The target is whirlin from Apocrita, possibly a single domain of the protein: MHTVSAATAAMVEEKARVVLARSERAALSQLLADYRTRRMTIEELVVSLGDLLNTHEKLTLLTELRELVDSKDRAAFDDLVYRPRVAMARVCFE

The starting binder is a nanobody of 119 residues: EVQLVESGGGLVQPGGSLRLSCAASGFTLQYYWLSWVRQAPGKGLEWIGRISISGNTEYNPSLQSLVTISRDNSKNTLYLQMNSLRAEDTATYYCARGPGRRVEELRYWGQGTTVTVSS

Modelled complex:
């Protein structure tokens, strides 16, 4: 985890308090912890996030969550999460 | 350490029913996509179905009328209910963890439990 990732983690936690219920925040924390410790693959993370982030408001977290993904996994994250024609999630969902 | 241990296999008569269990350890199964896969003697792996973290299930269309996947999060256990069993359902049944329907996308596997359907 890089210093930049630590600052981004704080931003994700703050936004999660606004948009996610307590149980959803706990699930998100567990998913991220398992990903960081290599218990969960990038593919598993993305499909589980898709289940967890089930409204347009919750999906706004994807931009911040992308920055917590290891750089080697970011292309896979983008391929699994976003439509190919646009780079950012908010634009893709229209 | 991620482990999956299947149980509940055995000999069953045609038309019978059987419930298989898959006990997970080393991870909290409710936060992962989990699949059942089977392999008949001398055949390839056949994906049966999966369950999402939200509890939504998806099945191989050829098997969906015969099987039901469920879980008990308090026991960290996945289940496969099979009904109206036929000789062709004789196989080793595996639970596996991974995000896809393709067996190549399933990373962690149990040792399997054998079901024999015979009159």
């Amino acid at each position: 985890m890089h210093t930049v990732s630590a600052a981004t983690a704080a931003m994700v936690e703050e936004k999660a308090r606004v948009v996610l219920a307590r149980s959803e925040r706990a699930a998100l924390s567990q998913l991220l912890a398992d990903y960081r410790t290599r218990r969960m693959t990038i593919e598993e993370l993305v499909v589980s996030l898709g289940d967890l982030l089930n409204t347009h408001e919750k999906l706004t977290l994807l931009t911040e969550l992308r920055e917590l993904v290891d750089s080697k996994d970011r292309a896979a994250f983008d391929d699994l999460v976003y439509r190919p024609r646009v780079a950012m999630a908010r634009v893709c969902f229209e | 350490e991620v482990q999956l241990v299947e149980s509940g296999g055995g000999l069953v008569q045609p038309g019978g029913s059987l419930r298989l269990s898959c006990a997970a350890s080393g991870f909290t199964l409710q936060y992962y996509w989990l699949s059942w896969v089977r392999q008949a003697p001398g055949k390839g792996l056949e994906w049966i179905g999966r369950i999402s973290i939200s509890g939504n299930t998806e099945y191989n269309p050829s098997l969906q009328s015969l099987v039901t996947i469920s879980r008990d999060n308090s026991k960290n256990t996945l289940y496969l209910q099979m009904n109206s069993l036929r000789a062709e359902d004789t196989a080793t049944y595996y639970c596996a963890r991974g995000p896809g329907r393709r067996v190549e996308e399933l990373r962690y596997w149990g040792q399997g439990t054998t079901v024999t359907v015979s009159s």

The site is largely helical and rich in acidic side chains. In the binder's first recognition loop, CDR1, Tyr31 rests against target Ala27 and Gln30, Tyr32 hydrogen-bonds to target Asp34, and Trp33 covers target Val47 and Asp51. CDR2 also meets Asp51, through binder Ser52 and Ile53, while CDR3 brings Arg97 and Pro99 to target Glu44.

Residues are numbered sequentially along each chain, not by an antibody scheme. All structures and binding effects described here come from prediction rather than measurement. Each step changes the parent, meaning the best design so far, and is judged against it.

## Step 1: S54R

The S54R variant is predicted to be a weaker binder than the parent. Ser54 in CDR2 only grazes target Asp51, so there is little contact to lose. The arginine variant cannot be placed reliably on the target, which leaves the loss unexplained. Serine stays.

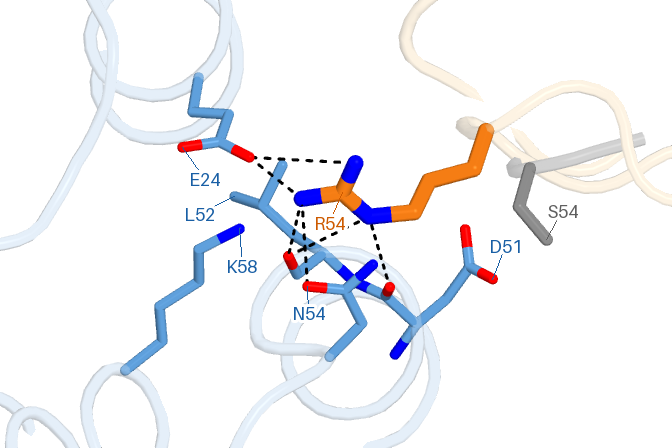
S54R near target Glu24, Asp51 and Asn54, with the old side chain in gray, the new one in orange and target residues in blue. Throughout, dashed lines are the polar contacts of just the one model drawn; a bond that most other predictions lack is treated as absent in the text.

## Step 2: S52R

With S52R, predicted binding improves. Ser52 in CDR2 hydrogen-bonds to target Asp51; arginine instead lies against that residue, and binder Trp33 gains a hydrogen bond to it. A longer, positive side chain plausibly suits this acidic spot. The variant becomes the parent.

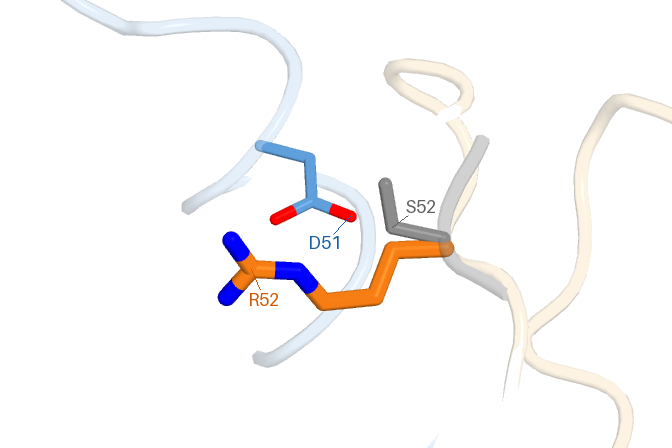
S52R beside target Asp51, with the old binder superimposed on the new pose.

## Step 3: W33R

If W33R is introduced, binding is expected to stay about the same. Both side chains reach from CDR1 to target Val47 and Asp51, but arginine replaces the hydrogen bond to Asp51 with a salt bridge. The charge pairing may simply offset the loss of the broad ring. The parent is kept.

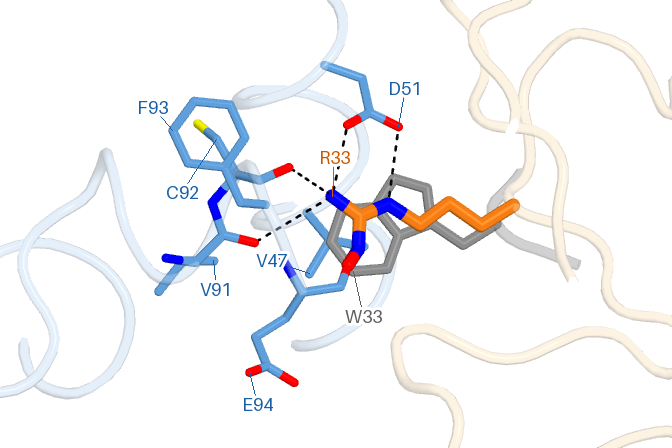
W33R with target Val47, Asp51 and Val91 through Glu94.

## Step 4: Y32W/Y59V

The Y32W/Y59V variant is predicted to bind far more weakly than the parent, and is set aside. Binder Tyr32 hydrogen-bonds to target Asp34 and touches Met40 and Glu44, whereas Tyr59 in CDR2 has no regular partner. Losing the Tyr32 hydroxyl is a reasonable suspect, but the variant has no trustworthy pose and neither change is isolated.

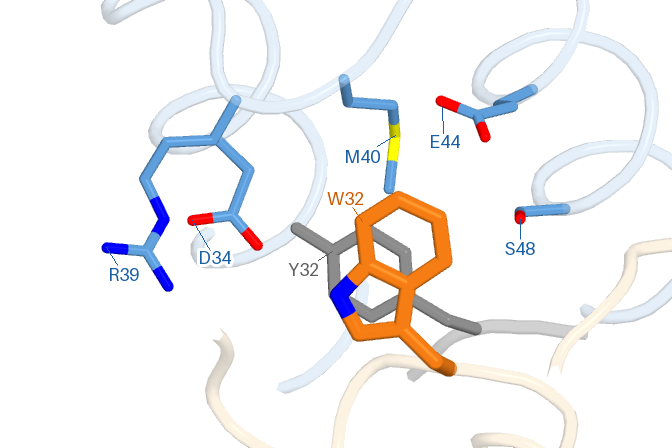
Y32W among target Asp34, Met40 and Glu44.

## Step 5: P99R/R102Y

With P99R/R102Y, predicted binding weakens sharply. In CDR3, Pro99 nestles against target Glu43, Glu44 and Val47, while Arg102 makes no lasting contact. A compact, rigid ring may matter more here than a complementary charge, although the paired changes and an uncertain pose prevent a firm conclusion. Neither is kept.

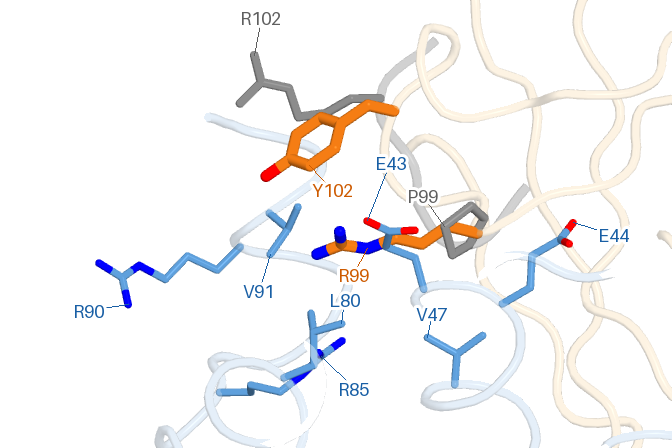
P99R/R102Y with target residues including Glu43, Glu44, Val47 and Val91.

## Step 6: R52H/R97L

If R52H/R97L is introduced, the prediction is a severe impairment. In the parent, Arg52 lies against target Asp51, and Arg97 forms a salt bridge with target Glu44 and a hydrogen bond to the backbone of target Arg39. Leucine can make neither bond, but the variant's placement is unreliable and histidine may share the blame. Both arginines stay.

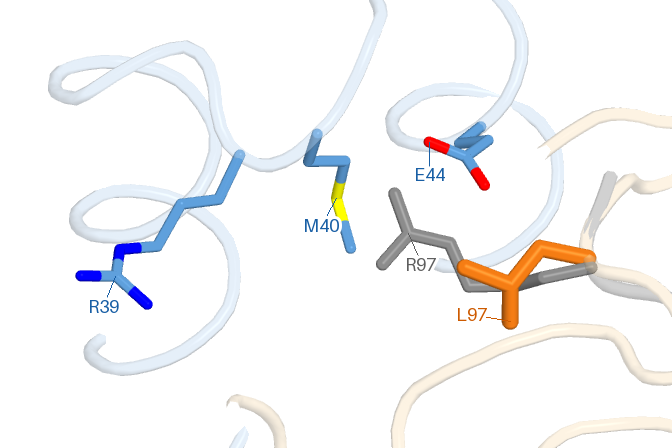
R97L near target Arg39, Met40 and Glu44, with the variant superimposed on the earlier design's pose.

## Step 7: G100K/E105V

The G100K/E105V variant is computed to be a much weaker binder than the parent. Neither Gly100 nor Glu105 in CDR3 touches the target consistently, and the variant finds no convincing pose, so contacts do not explain the result. The pair is dropped.

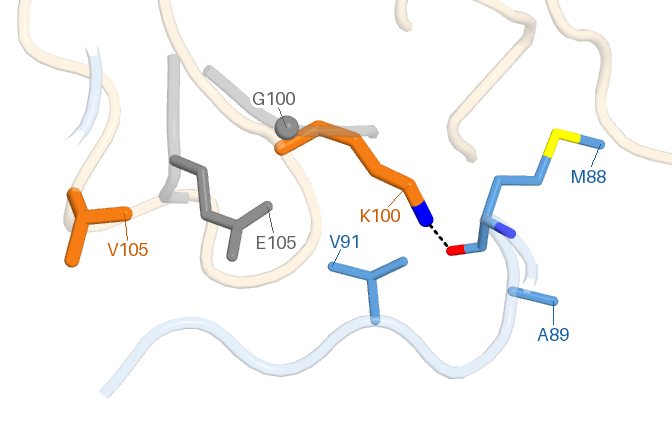
G100K/E105V near target Met88, Ala89 and Val91.

## Step 8: G100S

With G100S, modelled binding weakens greatly. Binder Gly100 has no steady contact to lose, and the serine variant cannot be positioned with confidence. Glycine may allow a CDR3 shape that this particular parent needs, and it is retained.

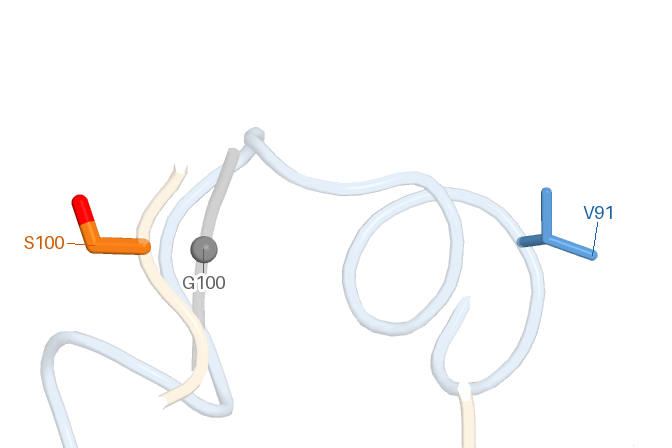
G100S near target Val91.

## Step 9: E105Y

If E105Y is introduced, binding is expected to suffer. Unlike the glutamate, binder Tyr105 reaches target Val91, but binder Pro99 loses its contact with target Glu44. The new contact may come at the expense of the loop's existing fit. The parent stands.

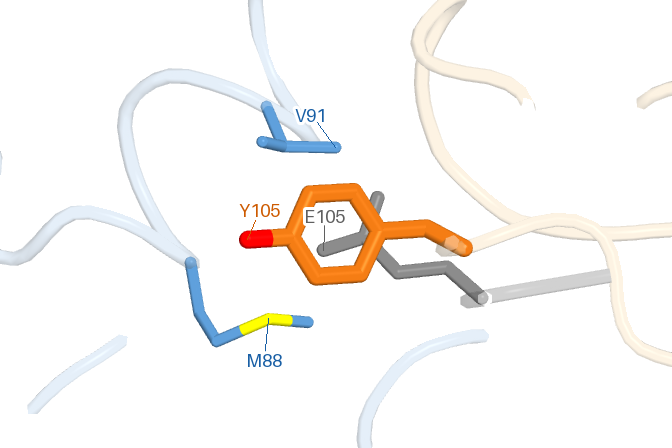
E105Y beside target Met88 and Val91.

## Step 10: W33R/S54R

The W33R/S54R variant is predicted to be a far stronger binder than the parent, and replaces it. The pose shifts, and binder Ile53 loses its backbone hydrogen bond to target Asp51. Binder Arg33 keeps tryptophan's contact with target Val47, forms a salt bridge with Asp51 and bonds to the backbone of target Glu94.

Where serine only brushed the surface, binder Arg54 forms a salt bridge with target Glu24 and hydrogen-bonds to target Asn54 and the backbone of Asp51 and Leu52, despite the like charge of target Lys58 nearby. W33R alone was neutral and S54R was harmful in the starting design, so Arg54 appears to need Arg33, Arg52 or both.

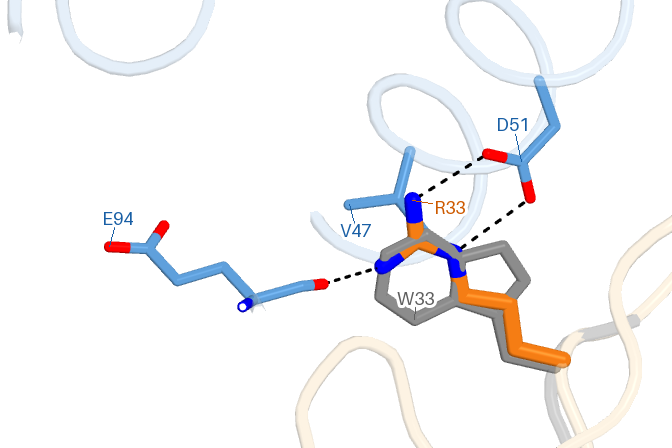
W33R with target Val47, Asp51 and Glu94.

## Step 11: G100S/E105Y

With G100S/E105Y, predicted binding holds steady. These previously unengaged CDR3 positions now meet the target's C-terminal stretch: Ser100 bonds to the backbone of target Val91, and Tyr105 lies against target Met88 and Val91. Other binder residues gain contacts with target Cys92 and Glu94. The added contacts bring no evident benefit, and the parent is kept.

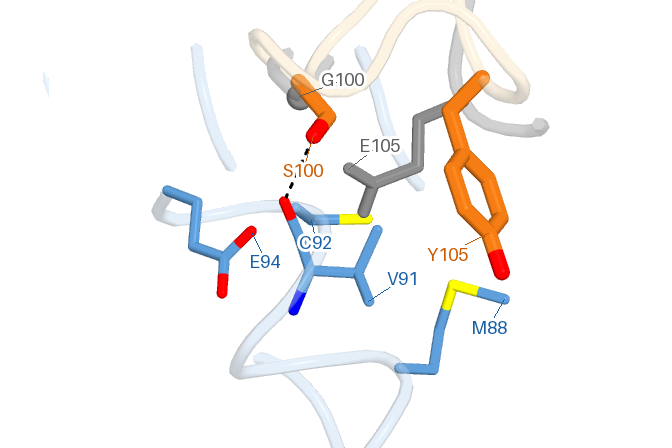
G100S/E105Y with target Met88, Val91, Cys92 and Glu94.

## Step 12: R54A

If R54A is introduced, the prediction is a large loss of binding. Alanine scarcely reaches target Asp51 and gives up the salt bridge to target Glu24 along with the surrounding hydrogen bonds. This single change shows how heavily the parent relies on Arg54, which stays.

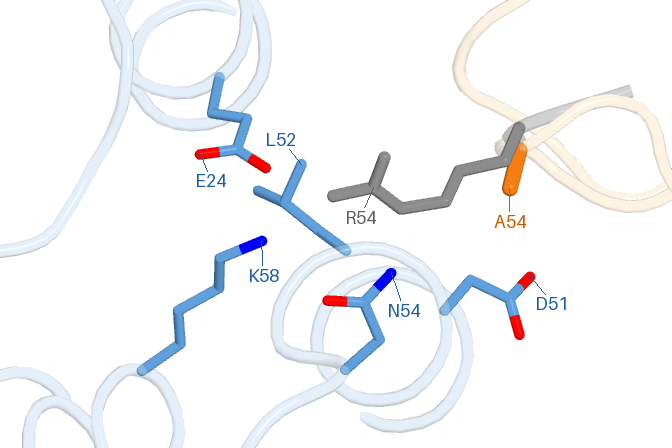
R54A among target Glu24, Asp51, Leu52 and Asn54.

## Step 13: I53L/R54S

The I53L/R54S variant is about equal to the parent in predicted binding. Binder Ser54 loses the arginine's polar network. Binder Leu53 keeps isoleucine's contact with target Leu31, moves its packing from target Asp51 to Leu52, and regains the backbone hydrogen bond to Asp51.

Only Leu53 distinguishes this variant from that of step 3, which merely matched the previous parent. Leucine therefore seems to compensate for the missing arginine, perhaps by fitting the target's leucines better. With no net gain, the parent remains.

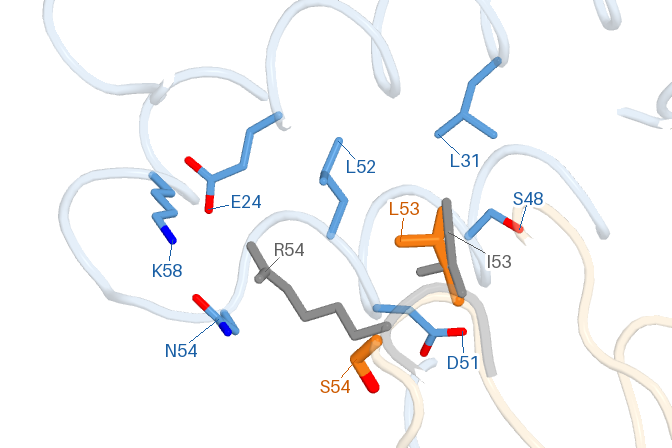
I53L/R54S with target Glu24, Leu31, Asp51 and Leu52.

## Step 14: Y31F/R54S

With Y31F/R54S, computed binding falls steeply. Binder Phe31 keeps tyrosine's contacts with target Ala27 and Gln30 but loses target Leu31 and the backbone hydrogen bond to target Ser48. Binder Ile53 regains its bond to target Asp51, yet the Arg54 network is gone, which alone could explain the fall. Neither change is kept.

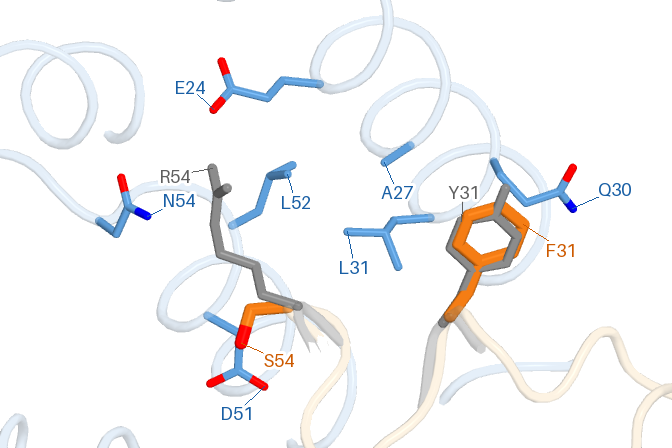
Y31F/R54S with target Glu24, Ala27, Gln30 and Leu31.

## Step 15: R33F/R54S

If R33F/R54S is introduced, binding is expected to be greatly impaired. Binder Phe33 sits against target Val47, Ser48 and Asp51 without arginine's salt bridge, and binder Ser54 offers only a backbone bond to Asp51. The pose shifts, rearranging the contacts of binder Tyr31 and Ile53. Any cost of phenylalanine is obscured by the loss of Arg54, and the parent stands.

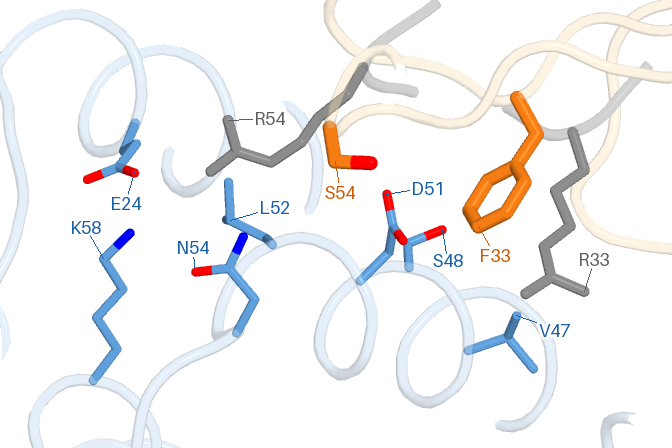
R33F/R54S with target Glu24, Val47, Ser48 and Asp51.

## Step 16: Y32M/R54S

The Y32M/R54S variant is predicted to be a far weaker binder than the parent. Binder Met32 still touches target Met40 but loses tyrosine's hydrogen bond to target Asp34 and its contact with Glu44. Binder Ser54 has no stable partner, so the missing arginine may again account for much of the drop. The variant is set aside.

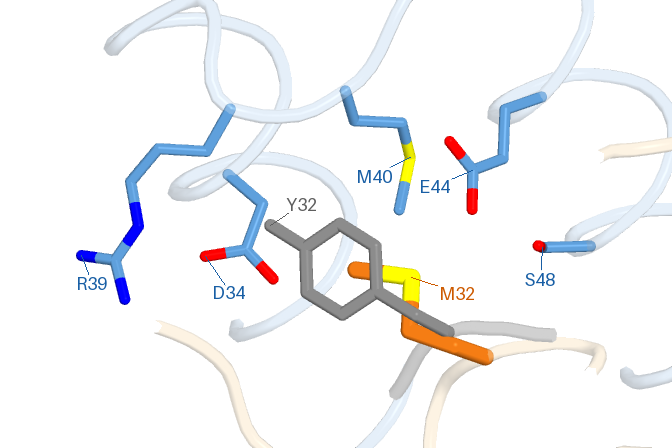
Y32M among target Asp34, Met40 and Glu44.

## Step 17: P99N/R107Y

With P99N/R107Y, predicted binding weakens. In CDR3, Asn99 trades proline's packing against target Glu43 for a bond to its backbone, and Tyr107 meets target Glu44 where arginine only skimmed target Thr41. Meanwhile, binder Tyr32 loses contact with Glu44, and binder Arg54 loses its bond to target Asp51. These indirect losses may outweigh the new contacts. Neither change is carried forward.

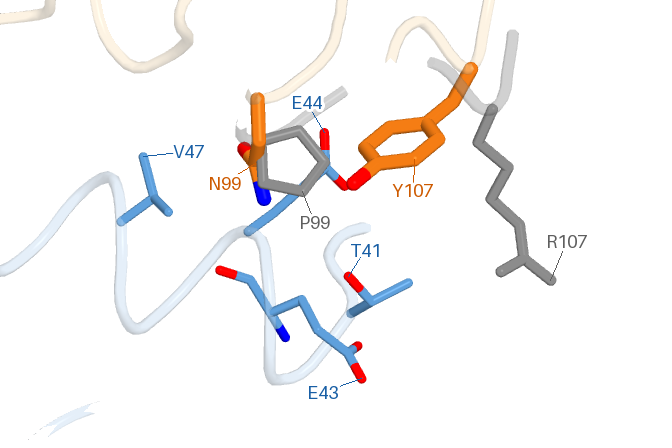
P99N/R107Y with target Thr41, Glu43, Glu44 and Val47.

## Step 18: G100S

If G100S is introduced into the present parent, essentially no change in binding is predicted. Binder Ser100 just brushes target Glu94, where glycine had no regular contact. The same change was very costly in step 8, so the shifted pose may place fewer demands on this loop. Glycine stays.

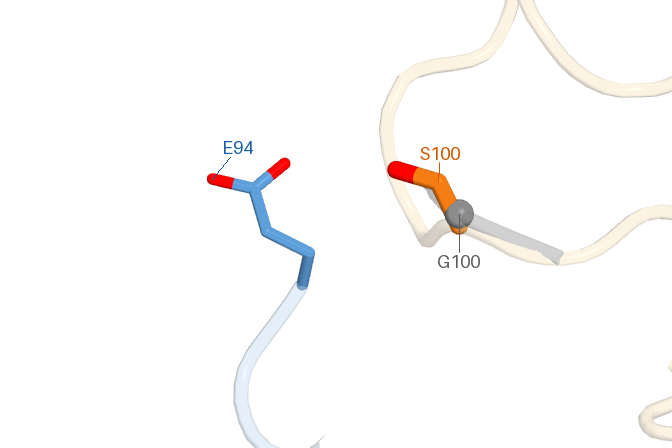
G100S near target Glu94.

## Step 19: Y31L/R50Y

The Y31L/R50Y variant is predicted to be a stronger binder than the parent, and is adopted. Binder Leu31 gives up tyrosine's contact with target Ala27 but still meets target Gln30 and Leu31 and keeps its backbone bond to target Ser48. In CDR2, Tyr50 abandons arginine's bonds to the backbone of target Phe93 and Glu94, and Arg54 loses its bond to target Asp51. These losses do not explain the improvement, and neither change can be credited alone.

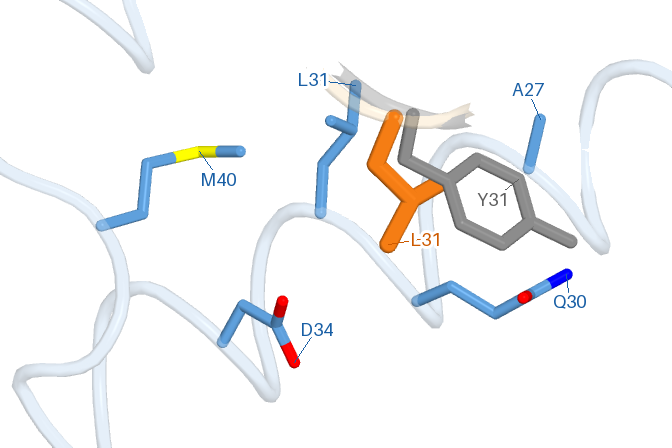
Y31L among target Ala27, Gln30 and Leu31.

## What the target wants from a binder

The best design overall carries Y31L/W33R/R50Y/S52R/S54R. Its interface is modelled with confidence, and it is predicted to bind far better than the start.

Its sequence is: EVQLVESGGGLVQPGGSLRLSCAASGFTLQLYRLSWVRQAPGKGLEWIGYIRIRGNTEYNPSLQSLVTISRDNSKNTLYLQMNSLRAEDTATYYCARGPGRRVEELRYWGQGTTVTVSS

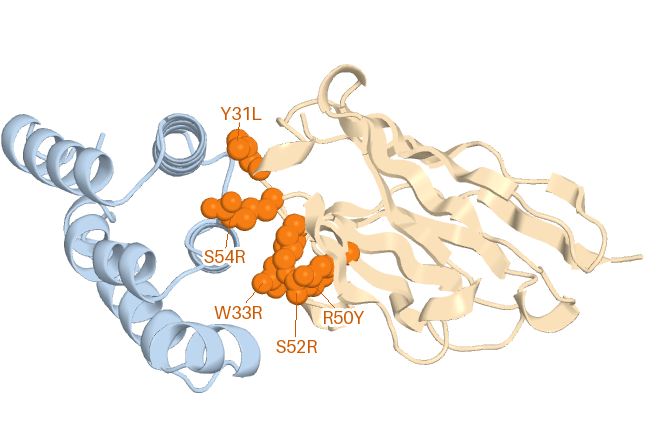
The final complex, with the target in pale blue, the binder in pale orange and side chains that differ from the start as orange spheres.

The predictions favor arginines placed to meet the target's acidic residues: binder Arg33 and Arg52 at target Asp51, binder Arg54 at target Glu24, and binder Arg97 at target Glu44. Context matters, since the benefit of Arg54 appears with Arg33 and Arg52 present and is absent in the starting design.

Around these charges, they favor nonpolar packing. Leucine at binder position 31 and isoleucine or leucine at 53 meet target Leu31, while binder Pro99 fits against target Glu43, Glu44 and Val47. Binder Tyr32 supplies both a ring for target Met40 and a hydroxyl for target Asp34. The case for binder positions 31, 32, 97 and 99 rests on contacts and paired changes, so it is less certain.

The predictions argue against removing binder Arg54 without compensation and against disturbing Tyr32, Arg97 or Pro99. Glycine is the safest choice at binder position 100, and extra CDR3 contacts with the target's C-terminal stretch bring no predicted gain.